# Minibinder variants against an MmcQ/YjbR family protein

The target is an MmcQ/YjbR family DNA-binding protein from Pseudomonadota.

Target sequence: MTRLAAFDTFCARLPGSYMVVQWGGSHVHKVGPKMFAVGGGFPGEDGYVFKATPLAFQVLREQRVAIRAPYLPRGNWLRVEGGAMSNKELFANIEQSYRMVVASLPRAEKAKLGG

Starting minibinder: SEAKALRKELRKALKDLKKIAKKLRKEVRAKGFKEEEDDLLSYLFGYMDNLMRQAKKLIKNGSEDTKGLRQLIRVMKALHKEAEEVLEAFKAMN

A model of the two together, with the target as the first chain:
Amino acid sequence: MTRLAAFDTFCARLPGSYMVVQWGGSHVHKVGPKMFAVGGGFPGEDGYVFKATPLAFQVLREQRVAIRAPYLPRGNWLRVEGGAMSNKELFANIEQSYRMVVASLPRAEKAKLGG
Amino acid sequence: SEAKALRKELRKALKDLKKIAKKLRKEVRAKGFKEEEDDLLSYLFGYMDNLMRQAKKLIKNGSEDTKGLRQLIRVMKALHKEAEEVLEAFKAMN
């Protein structure tokens, strides 16, 4: 199983998640009207994008594991290059991203998720 | 030369992407949206702007990298089509 396939499989387990291919080939994983993770991408721009806690945003950048995600000037969005992070670490960060994005949804959208 | 022909094609792709980006920004604003407050719109517009900057640079510098030129043209055309789809979605709103 490719890392991208494992990433898609993990994201798909999160309640209410769905995936759309956007931006010329990126796998954009969403919950309600919001994205929480992006994987794959355009030639020469492989990597994984997720929303980070303020602490993870600082620490992962200081460790040079991640950079600020391009094109996302608001929030603590990070991009991790293909080999910089284990799947275990990546998926833990993605799950946290999902939780933060769900927490930010309007109450009606949260109700649709059952919980 | 092949690179010269590709730079000409890139200039057309650049013009086309500028046009659709302008149309889309206008429609998004007309519907009361702010691109910086929606992560999906922010990403789309930021990426389009980045591709246009890359295209301008390669054209200005007279790039001879035919593989890179073809790749950029392909991605710009793909993003143009996606921008058209988003534009039509905004126009159909209401």

All structures and binding changes here come from a model's assessment of each variant's interface, not from measurement.

## Round 1: N50->I

N50->I is evaluated for its effect on binding, and the predicted call is unfavorable. In the baseline, N50 on the binder's helix 2 rests against target Y71 and hydrogen-bonds to it. With isoleucine, the model cannot place the binder reliably. This side chain has no polar group, so the missing hydrogen bond is a likely cause. N50 stays.

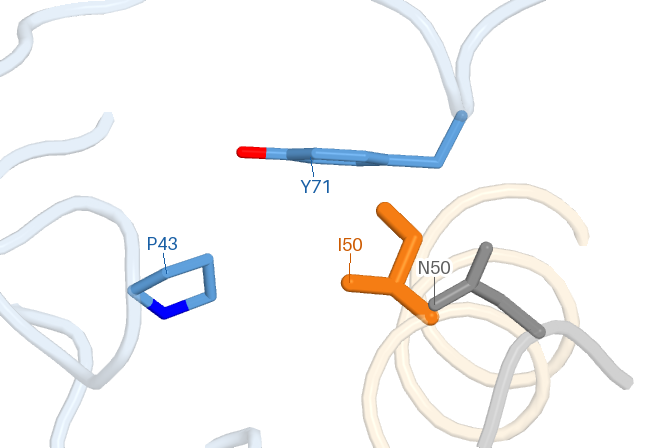
N50->I near target P43 and Y71, with the old side chain in gray, the new one in orange and target residues in blue. The close-ups each come from a single predicted structure, whose polar contacts are dashed; a bond that most other predictions lack is treated as absent in the text.

## Round 2: Y43->I

Entry for the Y43->I variant. Predicted verdict: a severely impaired binder. Y43, on binder helix 2, nestles among target W23, Y71 and L72, whereas the variant has no dependable docking position. Isoleucine is hydrophobic, but it probably cannot replace the broad, flat ring in this largely aromatic patch. The swap is dropped.

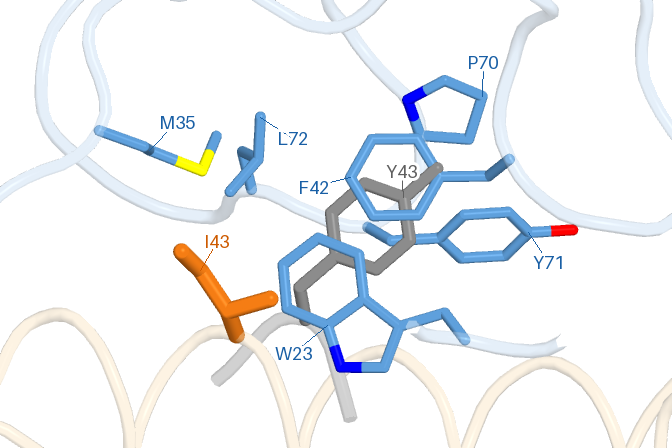
Y43->I among target W23, M35, F42, P70, Y71 and L72.

## Round 3: E82->S

As a variant of the baseline, E82->S is predicted to be a weaker binder. From binder helix 3, E82 lies against target Q22 and W23 and hydrogen-bonds to the backbone of W23 and G24. The variant's placement is uncertain, but serine is plausibly too short to reach that loop, and it lacks a carboxylate to accept bonds from backbone amides. E82 is kept.

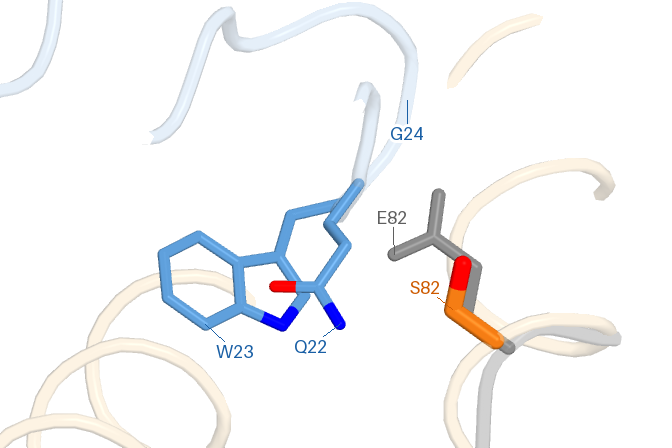
E82->S beside target Q22, W23 and G24.

## Round 4: N50->D

The computed call on N50->D is strongly favorable for binding. Like asparagine, the binder's new aspartate touches target Y71 and hydrogen-bonds to it, so the contacts alone do not explain the gain. One possibility is that a charged group of nearly the same shape accepts a stronger bond from the tyrosine hydroxyl. This variant becomes the baseline.

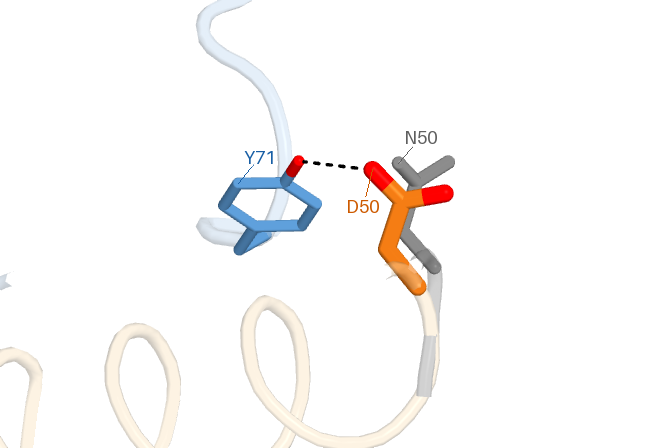
N50->D next to target Y71.

## Round 5: L79->W

Entry for L79->W. Modelled verdict: a greatly impaired binder. L79 on binder helix 3 makes a nonpolar contact with target W23, and with tryptophan in its place no trustworthy complex emerges. The bulky indole may not fit the space that leucine fills. The baseline stands.

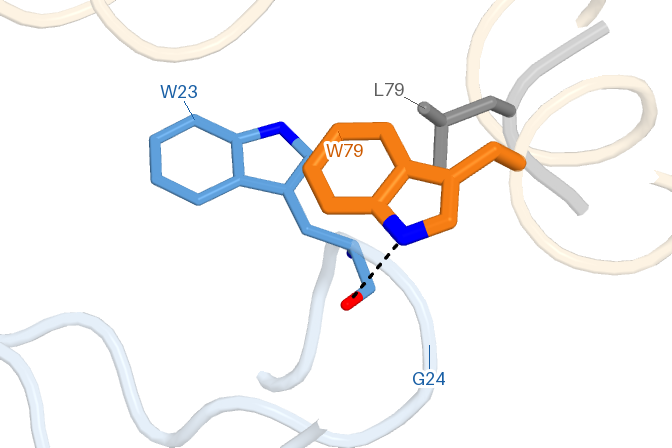
L79->W near target W23 and G24.

## Round 6: E36->F

Relative to the baseline, E36->F is expected to bind about equally well. E36 sits in a binder loop and only grazes target R74 in the current baseline. Phenylalanine lies more fully against that arginine, but the added contact may merely offset the loss of an attractive negative charge. The swap is not carried forward.

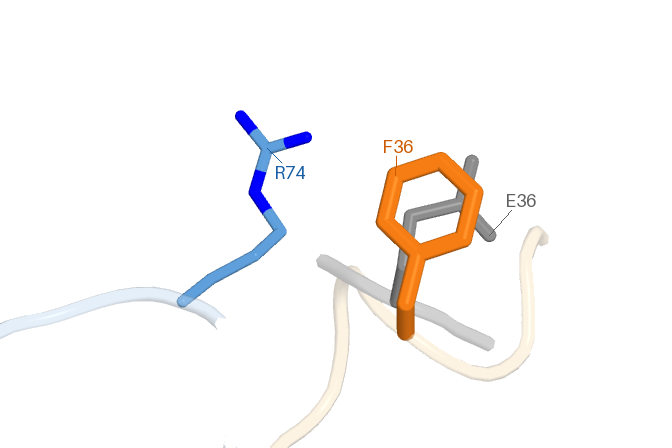
E36->F beside target R74.

## Round 7: L40->P

L40->P is assessed for binding, and the predicted call is strongly unfavorable. L40 on binder helix 2 contacts target W23, K30 and M35, while the proline variant cannot be positioned with confidence. Proline lacks the backbone NH that a helix uses for hydrogen bonding, so it may distort this stretch as well as remove leucine's contacts. The baseline is unchanged.

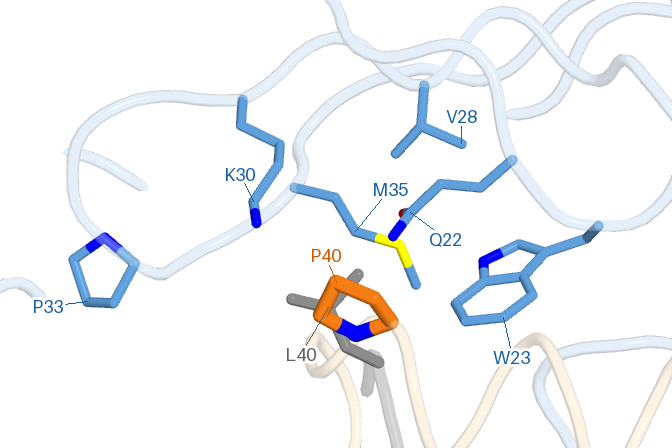
L40->P with target Q22, W23, V28, K30, P33 and M35.

## Round 8: E36->Y and L40->E

Entry for the variant combining E36->Y and L40->E. Predicted verdict: an improved binder. Binder Y36 leans on target R74, which glutamate only brushed. Binder E40 keeps leucine's contact with target W23 and gives up M35, while forming a salt bridge with K30 and a hydrogen bond to Q22.

An acid seems well matched to those polar neighbors. The neutral result for phenylalanine at 36 hints that E40 matters more, but neither swap is tested alone, so the gain belongs to the pair. Both enter the baseline.

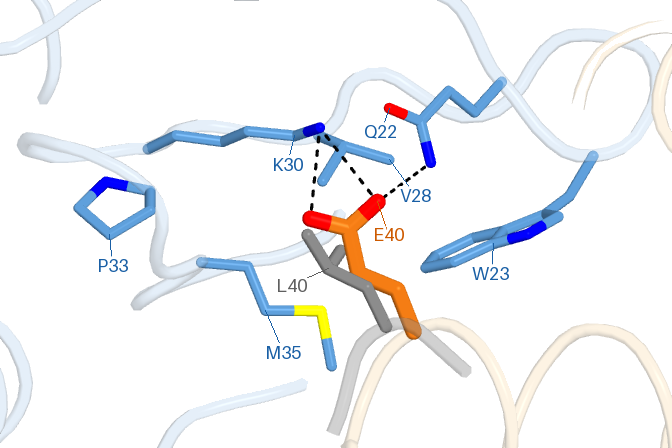
L40->E with target Q22, W23, V28, K30, P33 and M35.

## Round 9: L79->A

As a variant of the new baseline, L79->A is modelled as a weaker binder. Leucine touches target W23, whereas alanine makes no consistent contact. Elsewhere, binder E82 loses its hydrogen bond to the target G24 backbone and binder Y47 gains one there. Binder Y47 and Q54 also replace Q71 against target F42.

These shifts apparently do not make up for the gap beside W23. With tryptophan also disfavored, the position seems to suit a medium-sized hydrophobic side chain. L79 stays.

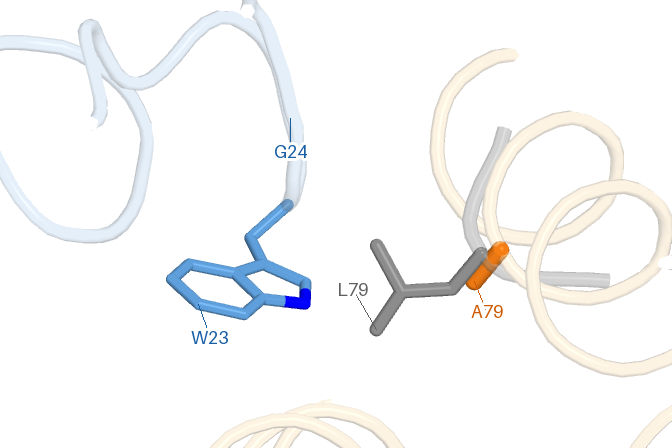
L79->A near target W23 and G24.

## Round 10: Y36->F and E82->L

Y36->F and E82->L are evaluated together, and the computed call on binding is strongly unfavorable. Binder F36 preserves the contact with target R74. Binder L82 rests on target W23 but loses glutamate's contact with Q22 and its hydrogen bonds to the W23 and G24 backbone. Binder E40 also loses its bond to target Q22.

The lost polar interactions are the likelier cause, in line with round 3, although this pair does not separate the swaps. Neither is kept.

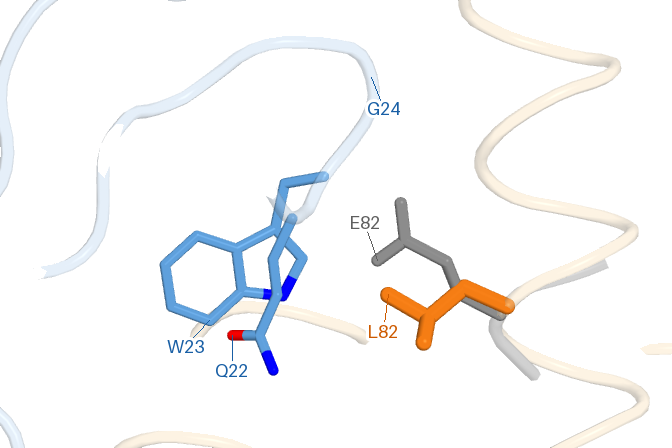
E82->L beside target Q22, W23 and G24.

## Round 11: D50->F

Entry for D50->F. Predicted verdict: a heavily impaired binder. The binder's phenylalanine still meets target Y71, but aspartate's hydrogen bond is gone. Together with the isoleucine result, this suggests that the tyrosine needs a polar partner here and that nonpolar contact is a poor substitute. D50 remains.

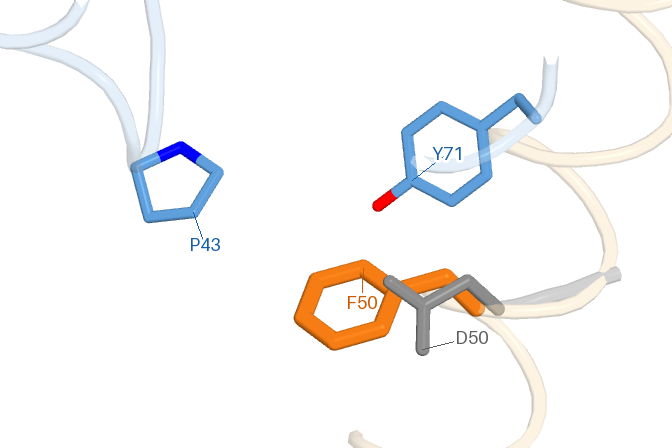
D50->F near target P43 and Y71.

## Round 12: Y47->D and D50->V

Against the baseline, the variant with Y47->D and D50->V is predicted to bind far more weakly. Y47 on binder helix 2 touches target W23, P43 and Y71 and hydrogen-bonds to the F42 backbone, while binder D50 bonds to target Y71.

The variant has no reliable bound arrangement, so its contacts are unknown. Putting a small acid among those rings and removing the polar group at 50 could both be costly, in shares that cannot be separated. Both swaps are dropped.

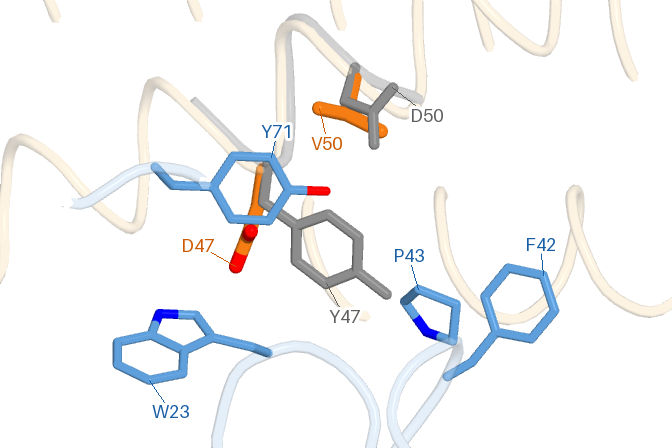
Y47->D and D50->V laid onto the baseline's pose, with target W23, F42, P43 and Y71.

## Round 13: E82->K

For E82->K, the modelled effect on binding is strongly unfavorable. The binder's lysine only skims target Q22 and W23, without glutamate's hydrogen bonds to the W23 and G24 backbone. Added contact between binder E40 and target K30 does not compensate. Lysine is long, but its charged amine cannot accept hydrogen bonds, which supports the idea that this loop needs an acceptor with enough reach. E82 stays.

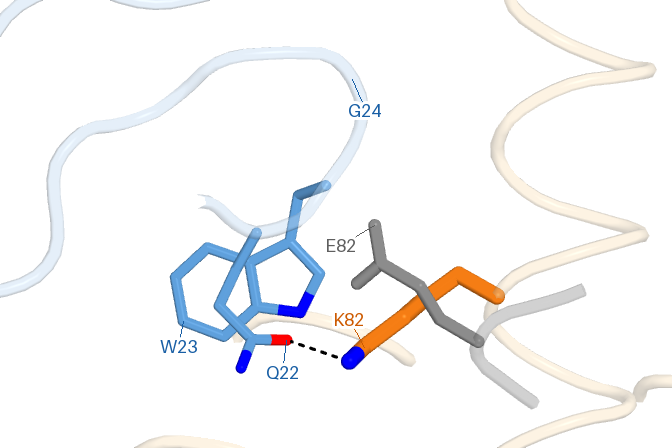
E82->K beside target Q22, W23 and G24.

## Round 14: D39->I

Entry for D39->I. Computed verdict: an impaired binder. D39 on binder helix 2 sits against target L72 and W77. Isoleucine keeps W77 and trades L72 for target M35. A hydrophobic side chain looks reasonable among these neighbors, so the contacts offer no clear reason for the decline. D39 is retained.

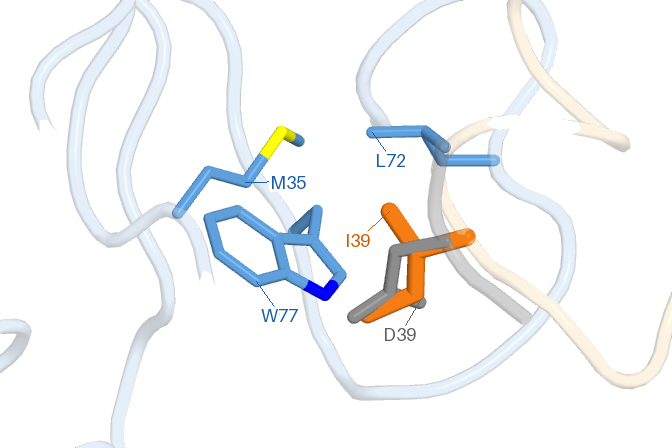
D39->I among target M35, L72 and W77.

## Round 15: Q54->R

As a variant of the baseline, Q54->R is predicted to be a stronger binder. Q54 on binder helix 2 has no lasting contact with the target, whereas arginine forms a salt bridge with target E45. Binder L51 and L72 now meet target F42 as binder Q71 leaves it, and binder E82 adds contact with target W23.

The long, positive side chain probably helps by reaching an acid at the edge of the site, and the repacking may contribute too. R54 joins the baseline.

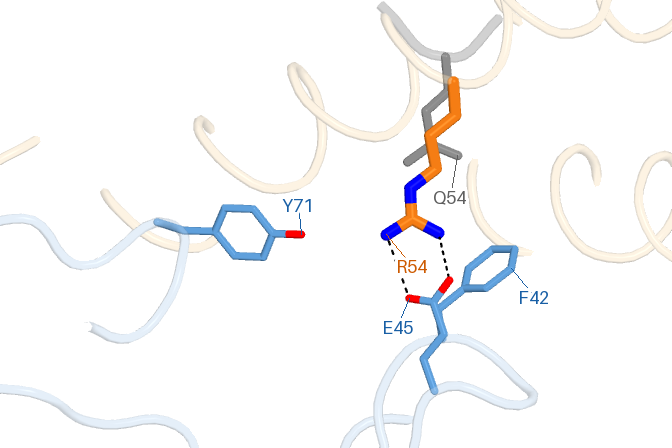
Q54->R with target F42, E45 and Y71.

## Round 16: Y43->R

Y43->R is evaluated for binding, and the predicted call is strongly unfavorable. The binder's tyrosine fits against target W23, Y71 and L72, but with arginine the model settles on no convincing complex. Losing the ring and burying a charge in this largely nonpolar patch is the probable cost. The baseline holds.

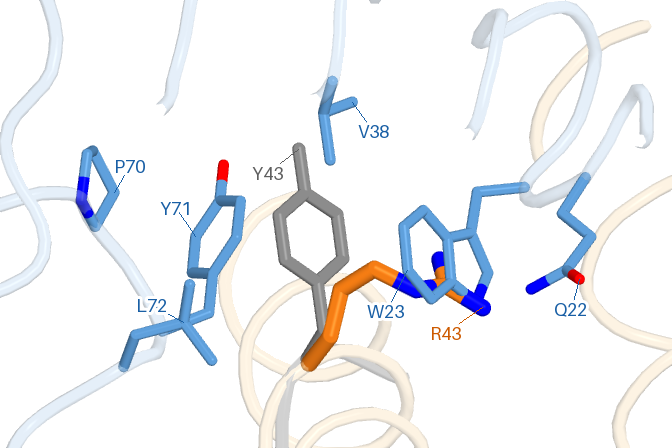
Y43->R laid onto the baseline's pose, with target Q22, W23, V38, P70, Y71 and L72.

## Round 17: Y43->V

Entry for Y43->V. Predicted verdict: an impaired binder. Valine keeps tyrosine's contacts with target W23, Y71 and L72 and adds F42, while binder D39 gains target M35. However, the salt bridge from binder R54 to target E45 disappears, binder L51 leaves target F42, and binder Q71 leaves target P43.

The smaller side chain may reach its partners only by shifting how the binder sits, at the expense of contacts elsewhere. Y43 is kept.

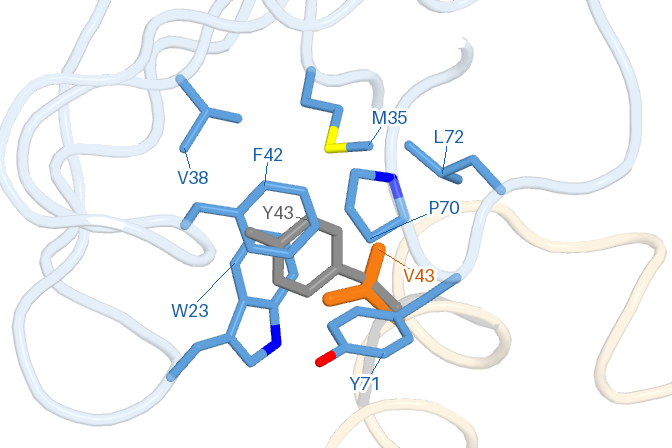
Y43->V among target W23, M35, V38, F42, P70, Y71 and L72.

## The best design

The best design is the round 15 variant, carrying E36->Y, L40->E, N50->D and Q54->R. It is predicted to bind far better than the start, and its interface is modelled with confidence.

Final sequence: SEAKALRKELRKALKDLKKIAKKLRKEVRAKGFKEYEDDELSYLFGYMDDLMRRAKKLIKNGSEDTKGLRQLIRVMKALHKEAEEVLEAFKAMN

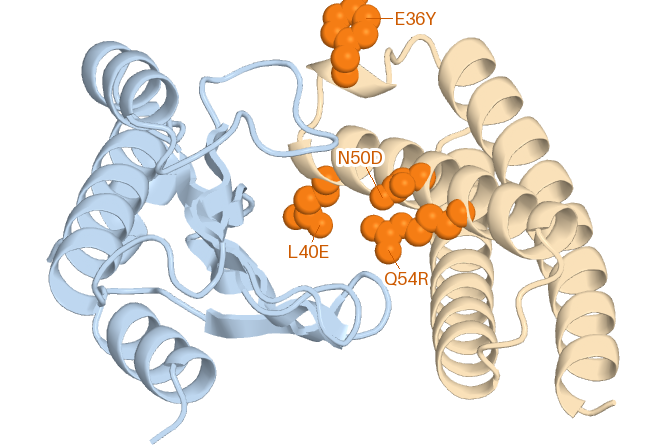
The whole final complex, with the target in pale blue, the binder in pale orange and the side chains that differ from the start as orange spheres.

## What this target wants from a binder

The predictions favor an aromatic and hydrophobic center. Binder Y43 and Y47 lie against target W23 and Y71, and a medium-sized leucine at binder position 79 also meets W23. Binder L51, L72 and V75 cover target F42, and binder S42 bonds to the target Y71 backbone, though no swap tests these positions.

Around that center, they favor well-matched polar side chains on the binder: aspartate at 50 for target Y71, glutamate at 82 for the target W23 and G24 backbone, and arginine at 54 for target E45. Glutamate at 40, facing target K30 and Q22, is favored in combination with tyrosine at 36 against target R74. Aspartate is preferred to isoleucine at 39, for reasons that remain unclear.

The predictions argue against replacing the binder's ring at 43 with an aliphatic or positive side chain, making 50 nonpolar, giving up the acid at 82, going much larger or smaller at 79, or placing proline at 40.